A two-helix minibinder against ribosomal protein bL9

The starting design is a 66-residue minibinder whose two helices lie against a mostly loop-formed surface of the large ribosomal subunit protein bL9 from Methylococcus capsulatus. All structures and binding changes described here come from computer modelling of the interface, and none is measured.

Target: MDVILLEKVPNLGSLGDKVSVRPGYGRNFLIPKGKAVAATAAKLAEFEQRRAELEKKASEELAAAQARAEAVARLNVSIAQKAGEEGKLYGSVGTKDIAEAVTAAGVPVERHEVRLPHGPIRLAGDYEITLHLHSDVNATLNLKVIGE

Starting design: MSKERKKILDALIEALLDMQDAIYEIIYAQYLKTGDERLEKRLYKITDNIFTKAIEELIDYFKRND

This is the structural model for those sequences.
Amino acid sequence: MDVILLEKVPNLGSLGDKVSVRPGYGRNFLIPKGKAVAATAAKLAEFEQRRAELEKKASEELAAAQARAEAVARLNVSIAQKAGEEGKLYGSVGTKDIAEAVTAAGVPVERHEVRLPHGPIRLAGDYEITLHLHSDVNATLNLKVIGE
Amino acid sequence: MSKERKKILDALIEALLDMQDAIYEIIYAQYLKTGDERLEKRLYKITDNIFTKAIEELIDYFKRND
């Protein structure tokens, strides 16, 4: 039987694909689980309209993330922290501090978008911080941490 | 995604990020005690990777399962 996938099904296809499956698999698993619908002419027409809407939304999300990444690349963000000898911070600069500083500079960024694979910053200096803005979009933030 | 589901997702992400911050402080406290810089750097990388993956899976789940 032919079905239209409503989501990615591993080893079968992607959202919106019309695929041929064994009738038992379609009727007893894919359709009842909401993973597919029967590929009737009426359902195909409904799905093509829905597909266009979903593709447009995905494209808009990607474009928005790319625009944020370009804006981030143009920023010069500074964070001031109390420091002792040799620029050693008394505390640290973490993902929350960075997200708040970038947002205050005009580009909205959430805590979970900030990557710190080397841990919190504990020394004054210049840093390149990776922001993961979308599954396909990363941005590089130029961050200066100033010891006071 | 509904407003209610968005609020739940945001709360879960916030809890994970608070836990990640706490783990970073534990790693640093152990480093100050032992001087083991190699372990400290390795644990930061592991921690970042674990929480990044966990948050991505939550976001993906909530987007796929209205």

Residues named below belong to the binder if numbered up to 66, and otherwise to the target. On binder helix 1, E14, D18 and D21 form salt bridges with target R111. L17 rests against R111 and H112, hydrogen bonding to R111 through its backbone, while I13 also meets H112. Further along, Y24 covers G119 and P120 and hydrogen bonds to the L116 backbone, E25 pairs with R122, and Y28 leans on that same arginine.

On helix 2, Y44, K45, D48 and T52 follow the target loop from P120 back to R115. I55 lies against H112, and E56 hydrogen bonds to H132 on a target strand. Each round makes substitutions in the template, the best design so far.

1. I13H+L17M+Y44V+K45G scores far below the starting design. The model cannot place this variant reliably, so its contacts are unknown. I13 and L17 provide nonpolar cover around target H112, Y44 spans H118 to P120, and K45 makes a backbone hydrogen bond with P117. Altered packing on both helices, or a glycine loosening helix 2, could be responsible.

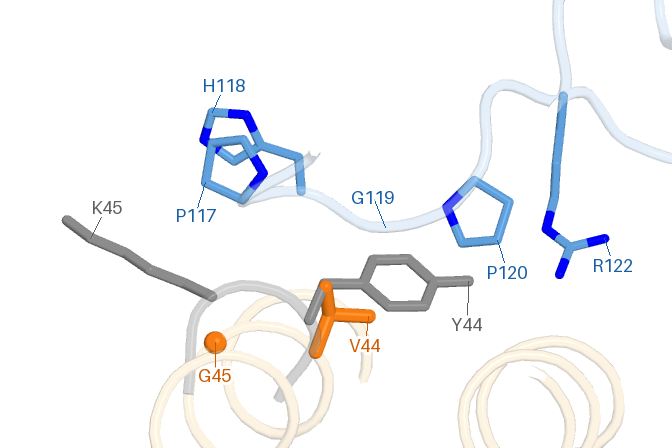
Y44V and K45G beside target P117 to P120 and R122, with old side chains gray, new ones orange and target residues blue. Only one of the repeated predictions is pictured each time, with dashes for its possible hydrogen bonds; the discussion ignores those that don't recur across predictions.

2. D48G+E56K, both on helix 2, is predicted to be severely damaging, and no dependable pose emerges. In the template, D48 lies along target R115 to P117, pairing with R115 and hydrogen bonding to the L116 backbone. Glycine has no side chain to offer there, and lysine replaces the acidic partner of H132 with a positive charge near an already basic surface.

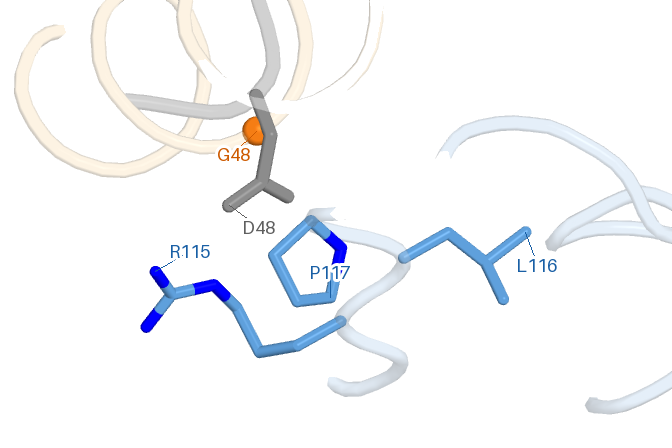
D48G near target R115, L116 and P117, with the variant overlaid on the earlier design's pose.

3. Y28W+D48Y scores far above the starting design and becomes the template. W28 keeps the contact with target R122, and Y48 still lies along R115 to P117. The salt bridge from position 48 goes, as do hydrogen bonds from positions 24, 45, 48 and 52, but E56 now pairs with R115. Broad aromatic faces suit arginine and proline, and may outweigh the lost polar contacts, though the gain cannot be divided between the substitutions.

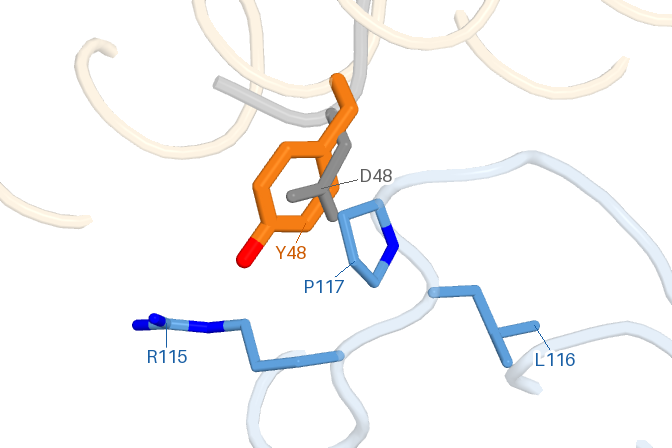
D48Y with target R115, L116 and P117.

4. K45E+I55K is computed to be strongly unfavorable, and the variant's position on the target is uncertain. By now K45 only grazes target P117, whereas I55 sits against H112. Replacing that nonpolar contact with a charge is a plausible cause, although the charge reversal at 45 may also contribute.

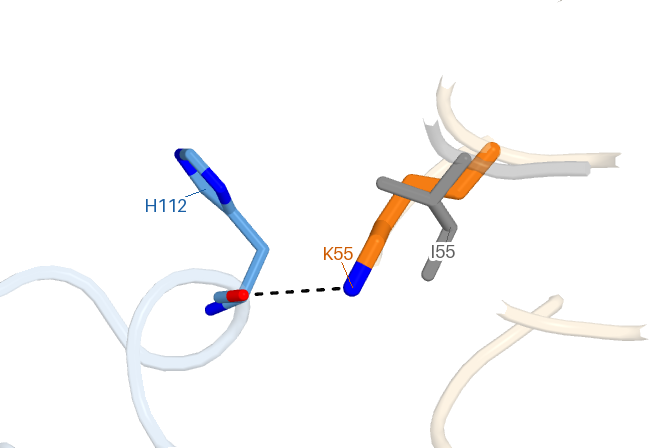
I55K beside target H112.

5. Y24F+Y48Q falls far below the template in score, again without a trustworthy pose. Phenylalanine retains the ring that covers target G119 and P120, dropping only a hydroxyl. Glutamine removes the ring along R115 to P117, which makes it the likelier source of the loss.

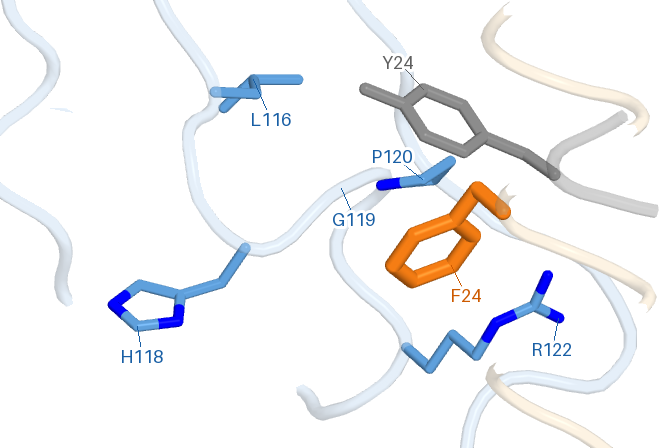
Y24F with target L116, H118, G119, P120 and R122.

6. E14S+L17I, on helix 1, is predicted to be highly damaging. The short, neutral S14 hardly reaches target R111, so its salt bridge is gone. I17 still contacts R111 and H112 but lacks the backbone hydrogen bond. Both changes appear to loosen the hold on R111.

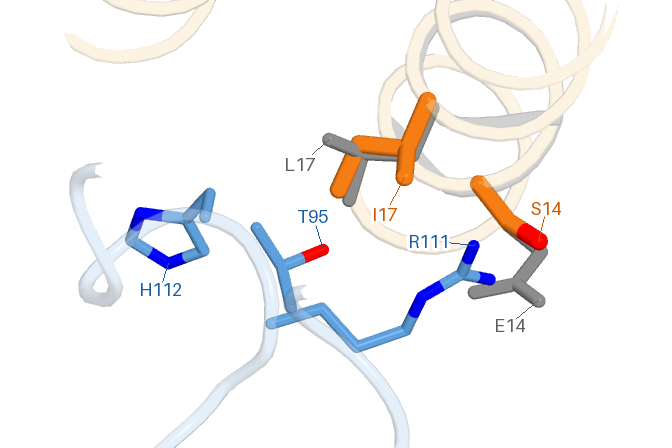
L17I and E14S near target T95, R111 and H112.

7. E14N+L17F+E25M+K45D scores far below the template, and the model finds no reliable arrangement. The acids that pair with target R111 and R122 from positions 14 and 25 become neutral, a bulkier ring replaces L17, and an acid replaces the lysine at the edge of P117. Weaker charge pairing at both ends of the site is one reasonable explanation.

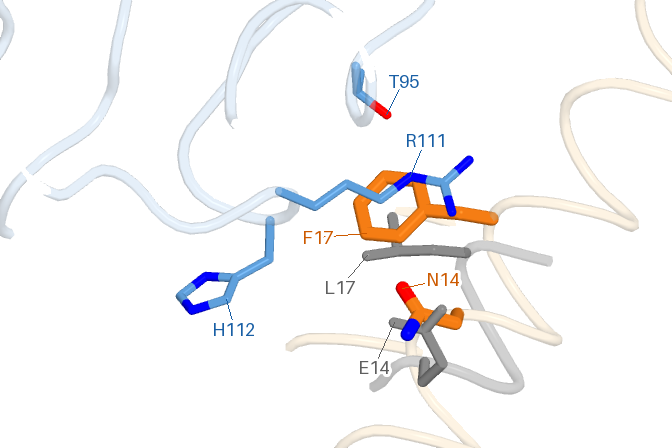
L17F and E14N with target T95, R111 and H112.

8. E14N+D21I is computed to be very unfavorable. N14 hydrogen bonds to target R111 in place of a salt bridge, I21 only brushes it, and the L17 backbone hydrogen bond disappears. A neutral polar contact apparently cannot make up for the negative charge removed from around this arginine.

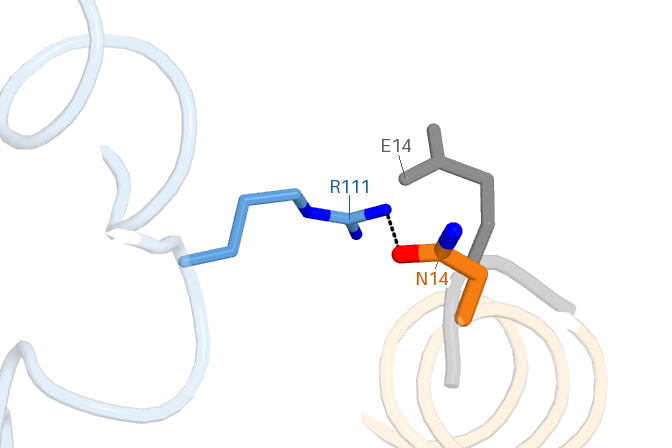
E14N beside target R111.

9. K7E+Y24D+K45Q+T47V is predicted to be advantageous and is carried forward as the template. Positions 7 and 47 have no stable target contact before or after. D24 keeps target P120 but gives up G119, Q45 skims P117 and H118, and the L17 backbone hydrogen bond is lost. These contacts do not explain the gain. A more negative binder may suit this basic site, but that is only an inference.

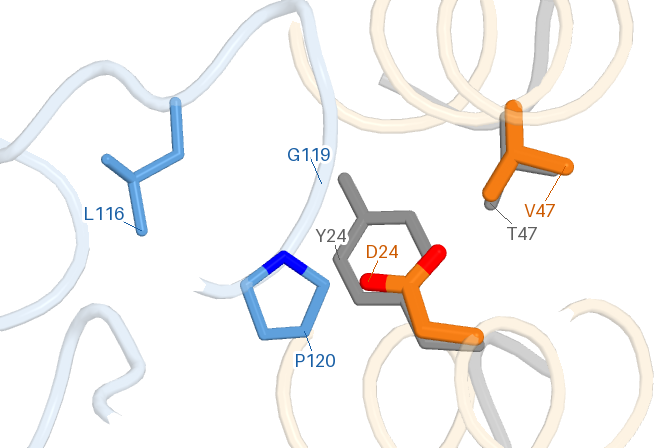
Y24D and T47V with target L116, G119 and P120.

10. T52W+I59Y, on helix 2, scores far below the new template. Both positions start with only marginal contact. W52 now presses against target R115, and Y59 contacts and hydrogen bonds to H112, while binder D10 no longer sits close to the like-charged E110. These look like gains, but I55 loses H112, suggesting that the large rings disturb the existing fit.

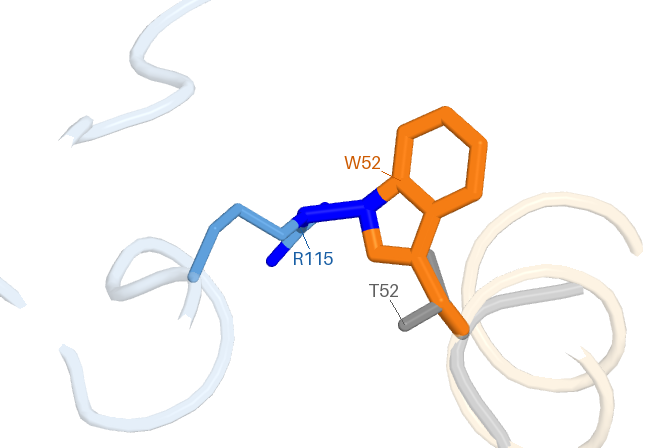
T52W beside target R115.

11. L17Y+D21Y is predicted to be heavily damaging. Y17 stays against target R111 and H112 and adds a hydrogen bond to the H112 backbone, but Y21 makes no lasting contact where aspartate paired with R111. D18 also loses its salt bridge, and I13 leaves H112. The new hydrogen bond seems a poor exchange for this wider disruption of helix 1.

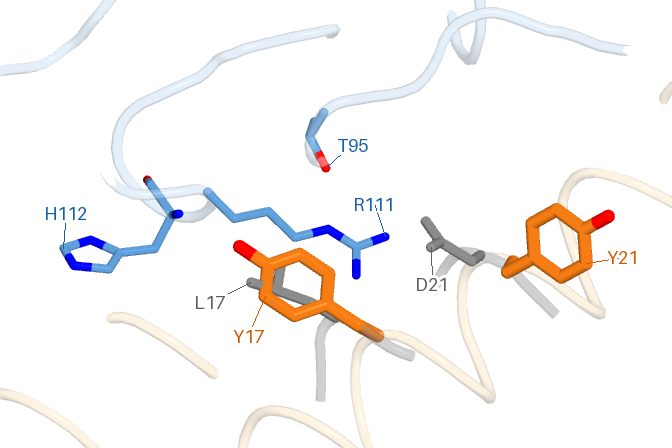
L17Y and D21Y near target T95, R111 and H112.

12. D18Y+I55Y is computed to be strongly unfavorable. Y55 preserves contact with target H112 and T52 settles against R115, but Y18 does not engage the target. The salt bridges from positions 18 and 14 to R111 both vanish, and L17 loses H112. Erosion of the acidic cluster probably matters, though the added bulk at 55 may share the blame.

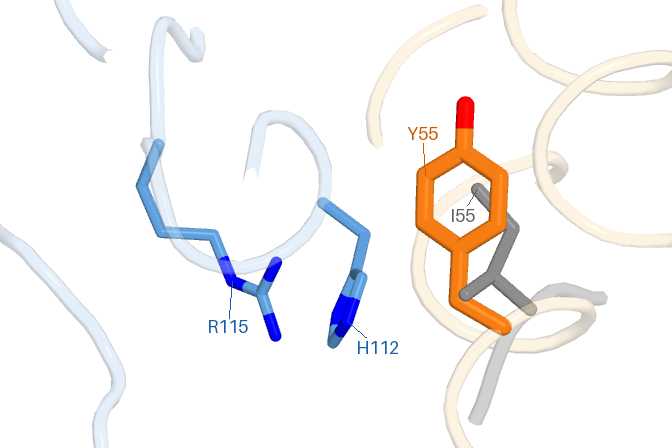
I55Y with target H112 and R115.

13. E25D+W28Y is predicted to be tolerated, scoring about level with the template, which is retained. On helix 1, the shorter D25 still pairs with target R122, and Y28 lies against it as tryptophan does. This arginine seems to accept some variation in size when an acid and an aromatic ring remain.

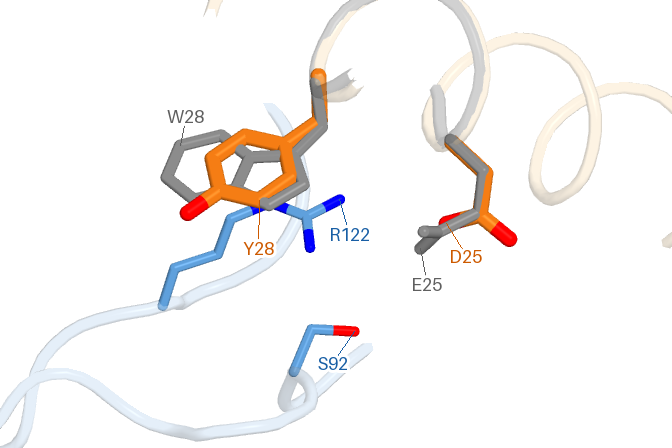
E25D and W28Y near target S92 and R122.

14. E25W+E56K scores below the template. Neither new side chain holds a contact, so the salt bridges to target R122 and R115 are lost. The like-charge approach of binder D10 to E110 also goes, without rescuing the result. Both arginines may benefit from an acidic partner, though their shares are not separated.

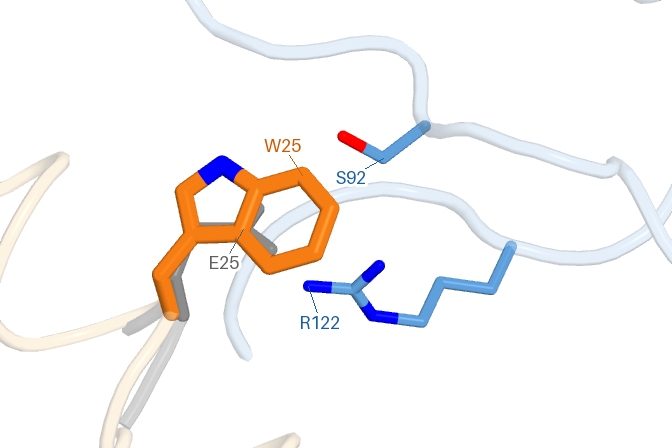
E25W with target S92 and R122.

15. E40Y+Y44I, on helix 2, is computed to be favorable and becomes the template. Y40 lightly touches target H118 and R122, where glutamate had no persistent contact. I44 keeps H118 and G119 but releases P120. A compact nonpolar residue with a ring one turn away may fit this loop better, although the small contact changes leave the cause uncertain.

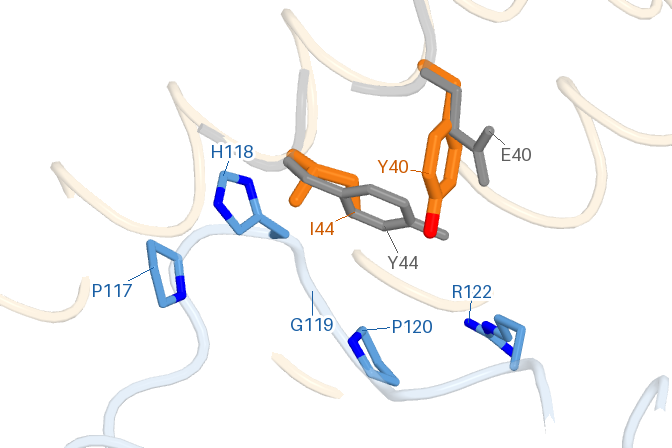
Y44I and E40Y beside target P117 to P120 and R122.

16. D18I+W28Q is predicted to be damaging. Q28 remains against target R122 and adds a hydrogen bond, but I18 cannot pair with R111. E14 loses its salt bridge too, and I44 slips off G119. As in round 12, replacing D18 coincides with losing the E14 pairing, which suggests that these acids support each other.

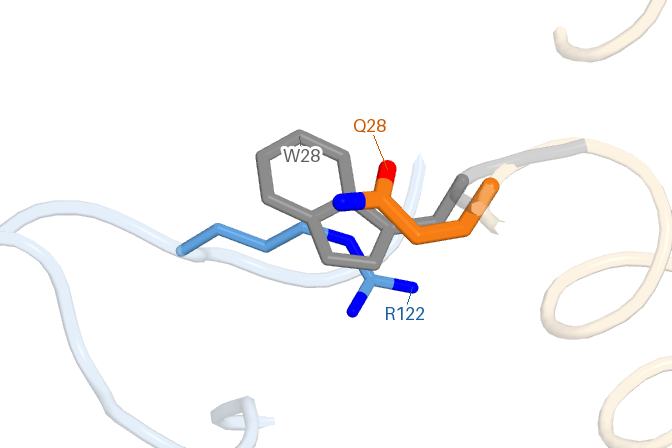
W28Q beside target R122.

17. I13V+K63E scores about the same as the template and is not adopted. V13 still meets target H112, and position 63 on helix 2 stays clear of the interface. A somewhat smaller nonpolar residue appears sufficient at 13, and extra negative charge brings no evident benefit here.

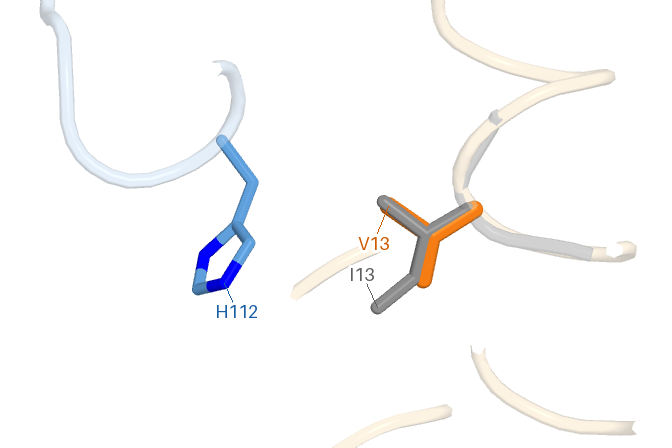
I13V beside target H112.

18. D21E+W28Y+I44L+E56P is computed to be unfavorable. E21 keeps the salt bridge to target R111, Y28 stays on R122, and L17 regains its backbone hydrogen bond. However, L44 loses H118, and P56 only grazes R115 where glutamate paired with it. Proline also tends to distort helices, making it a likely contributor.

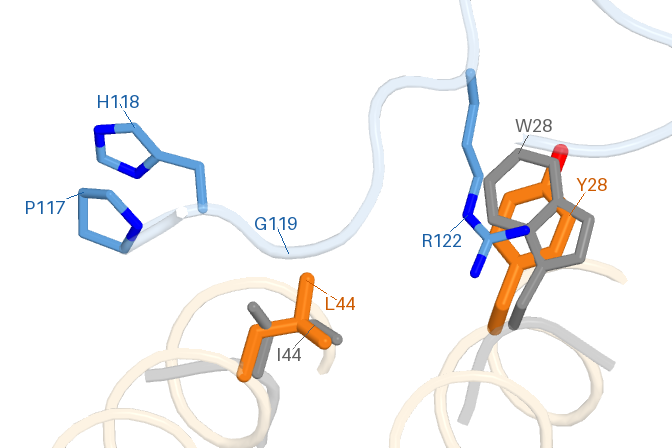
I44L and W28Y with target P117, H118, G119 and R122.

19. E14W+D18W+I44L+E56Q scores far below the template. Neither tryptophan keeps steady contact with the target, so their positions no longer pair with R111, and L17 loses H112. Q56 only brushes R115 and H132. Since L44 retains H118 and G119 here, the removal of the acids is the more probable cause.

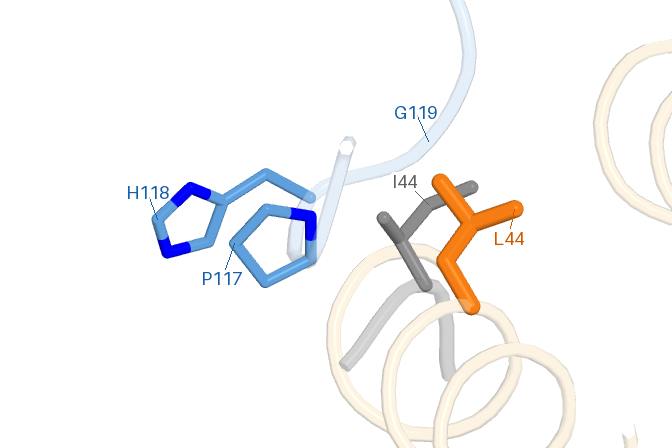
I44L near target P117, H118 and G119.

The best design overall is the template from round 15. It carries K7E+Y24D+Y28W+E40Y+Y44I+K45Q+T47V+D48Y, scores far above the starting design and has a confidently predicted interface.

Final design: MSKERKEILDALIEALLDMQDAIDEIIWAQYLKTGDERLYKRLIQIVYNIFTKAIEELIDYFKRND

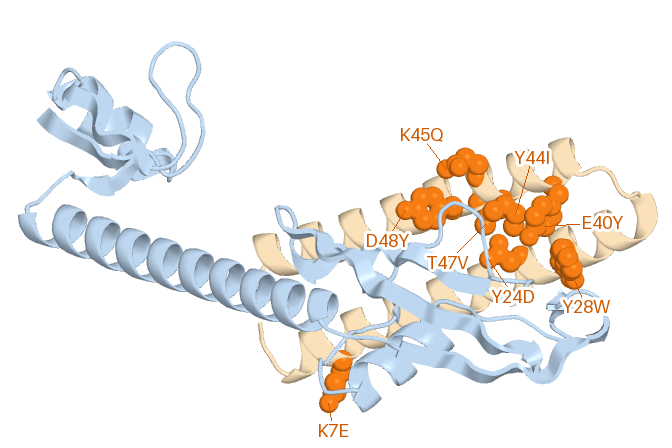
The whole final complex, with the target pale blue, the binder pale orange and side chains that differ from the start as orange spheres.

The predictions favor a binder that meets this target's arginines with acids and lays nonpolar surface along the residues between them. Target R111 is best served by acids at binder positions 14, 18 and 21, and every variant that removes one of these scores lower. E56 pairs with R115, and either glutamate or aspartate at 25 pairs with R122. Because substitutions always come in groups, these individual preferences remain inferences.

Aromatic rings are favored at 48, along target R115 to P117, and at 28, against R122, where tryptophan or tyrosine fits. Around H112, the predictions favor aliphatic residues: isoleucine or valine at 13, leucine at 17, and isoleucine at 55 and 59. I44 and D24 cover the loop from H118 to P120, with Y40 at its edge, and the small T52 rests against R115.

The changes to avoid are neutral replacements for the acids around R111, lysine at 55 or 56, glycine or proline within helix 2, and large rings at 17, 52, 55 or 59. An added hydrogen bond does not secure a better predicted result when the surrounding salt bridges or packing are lost.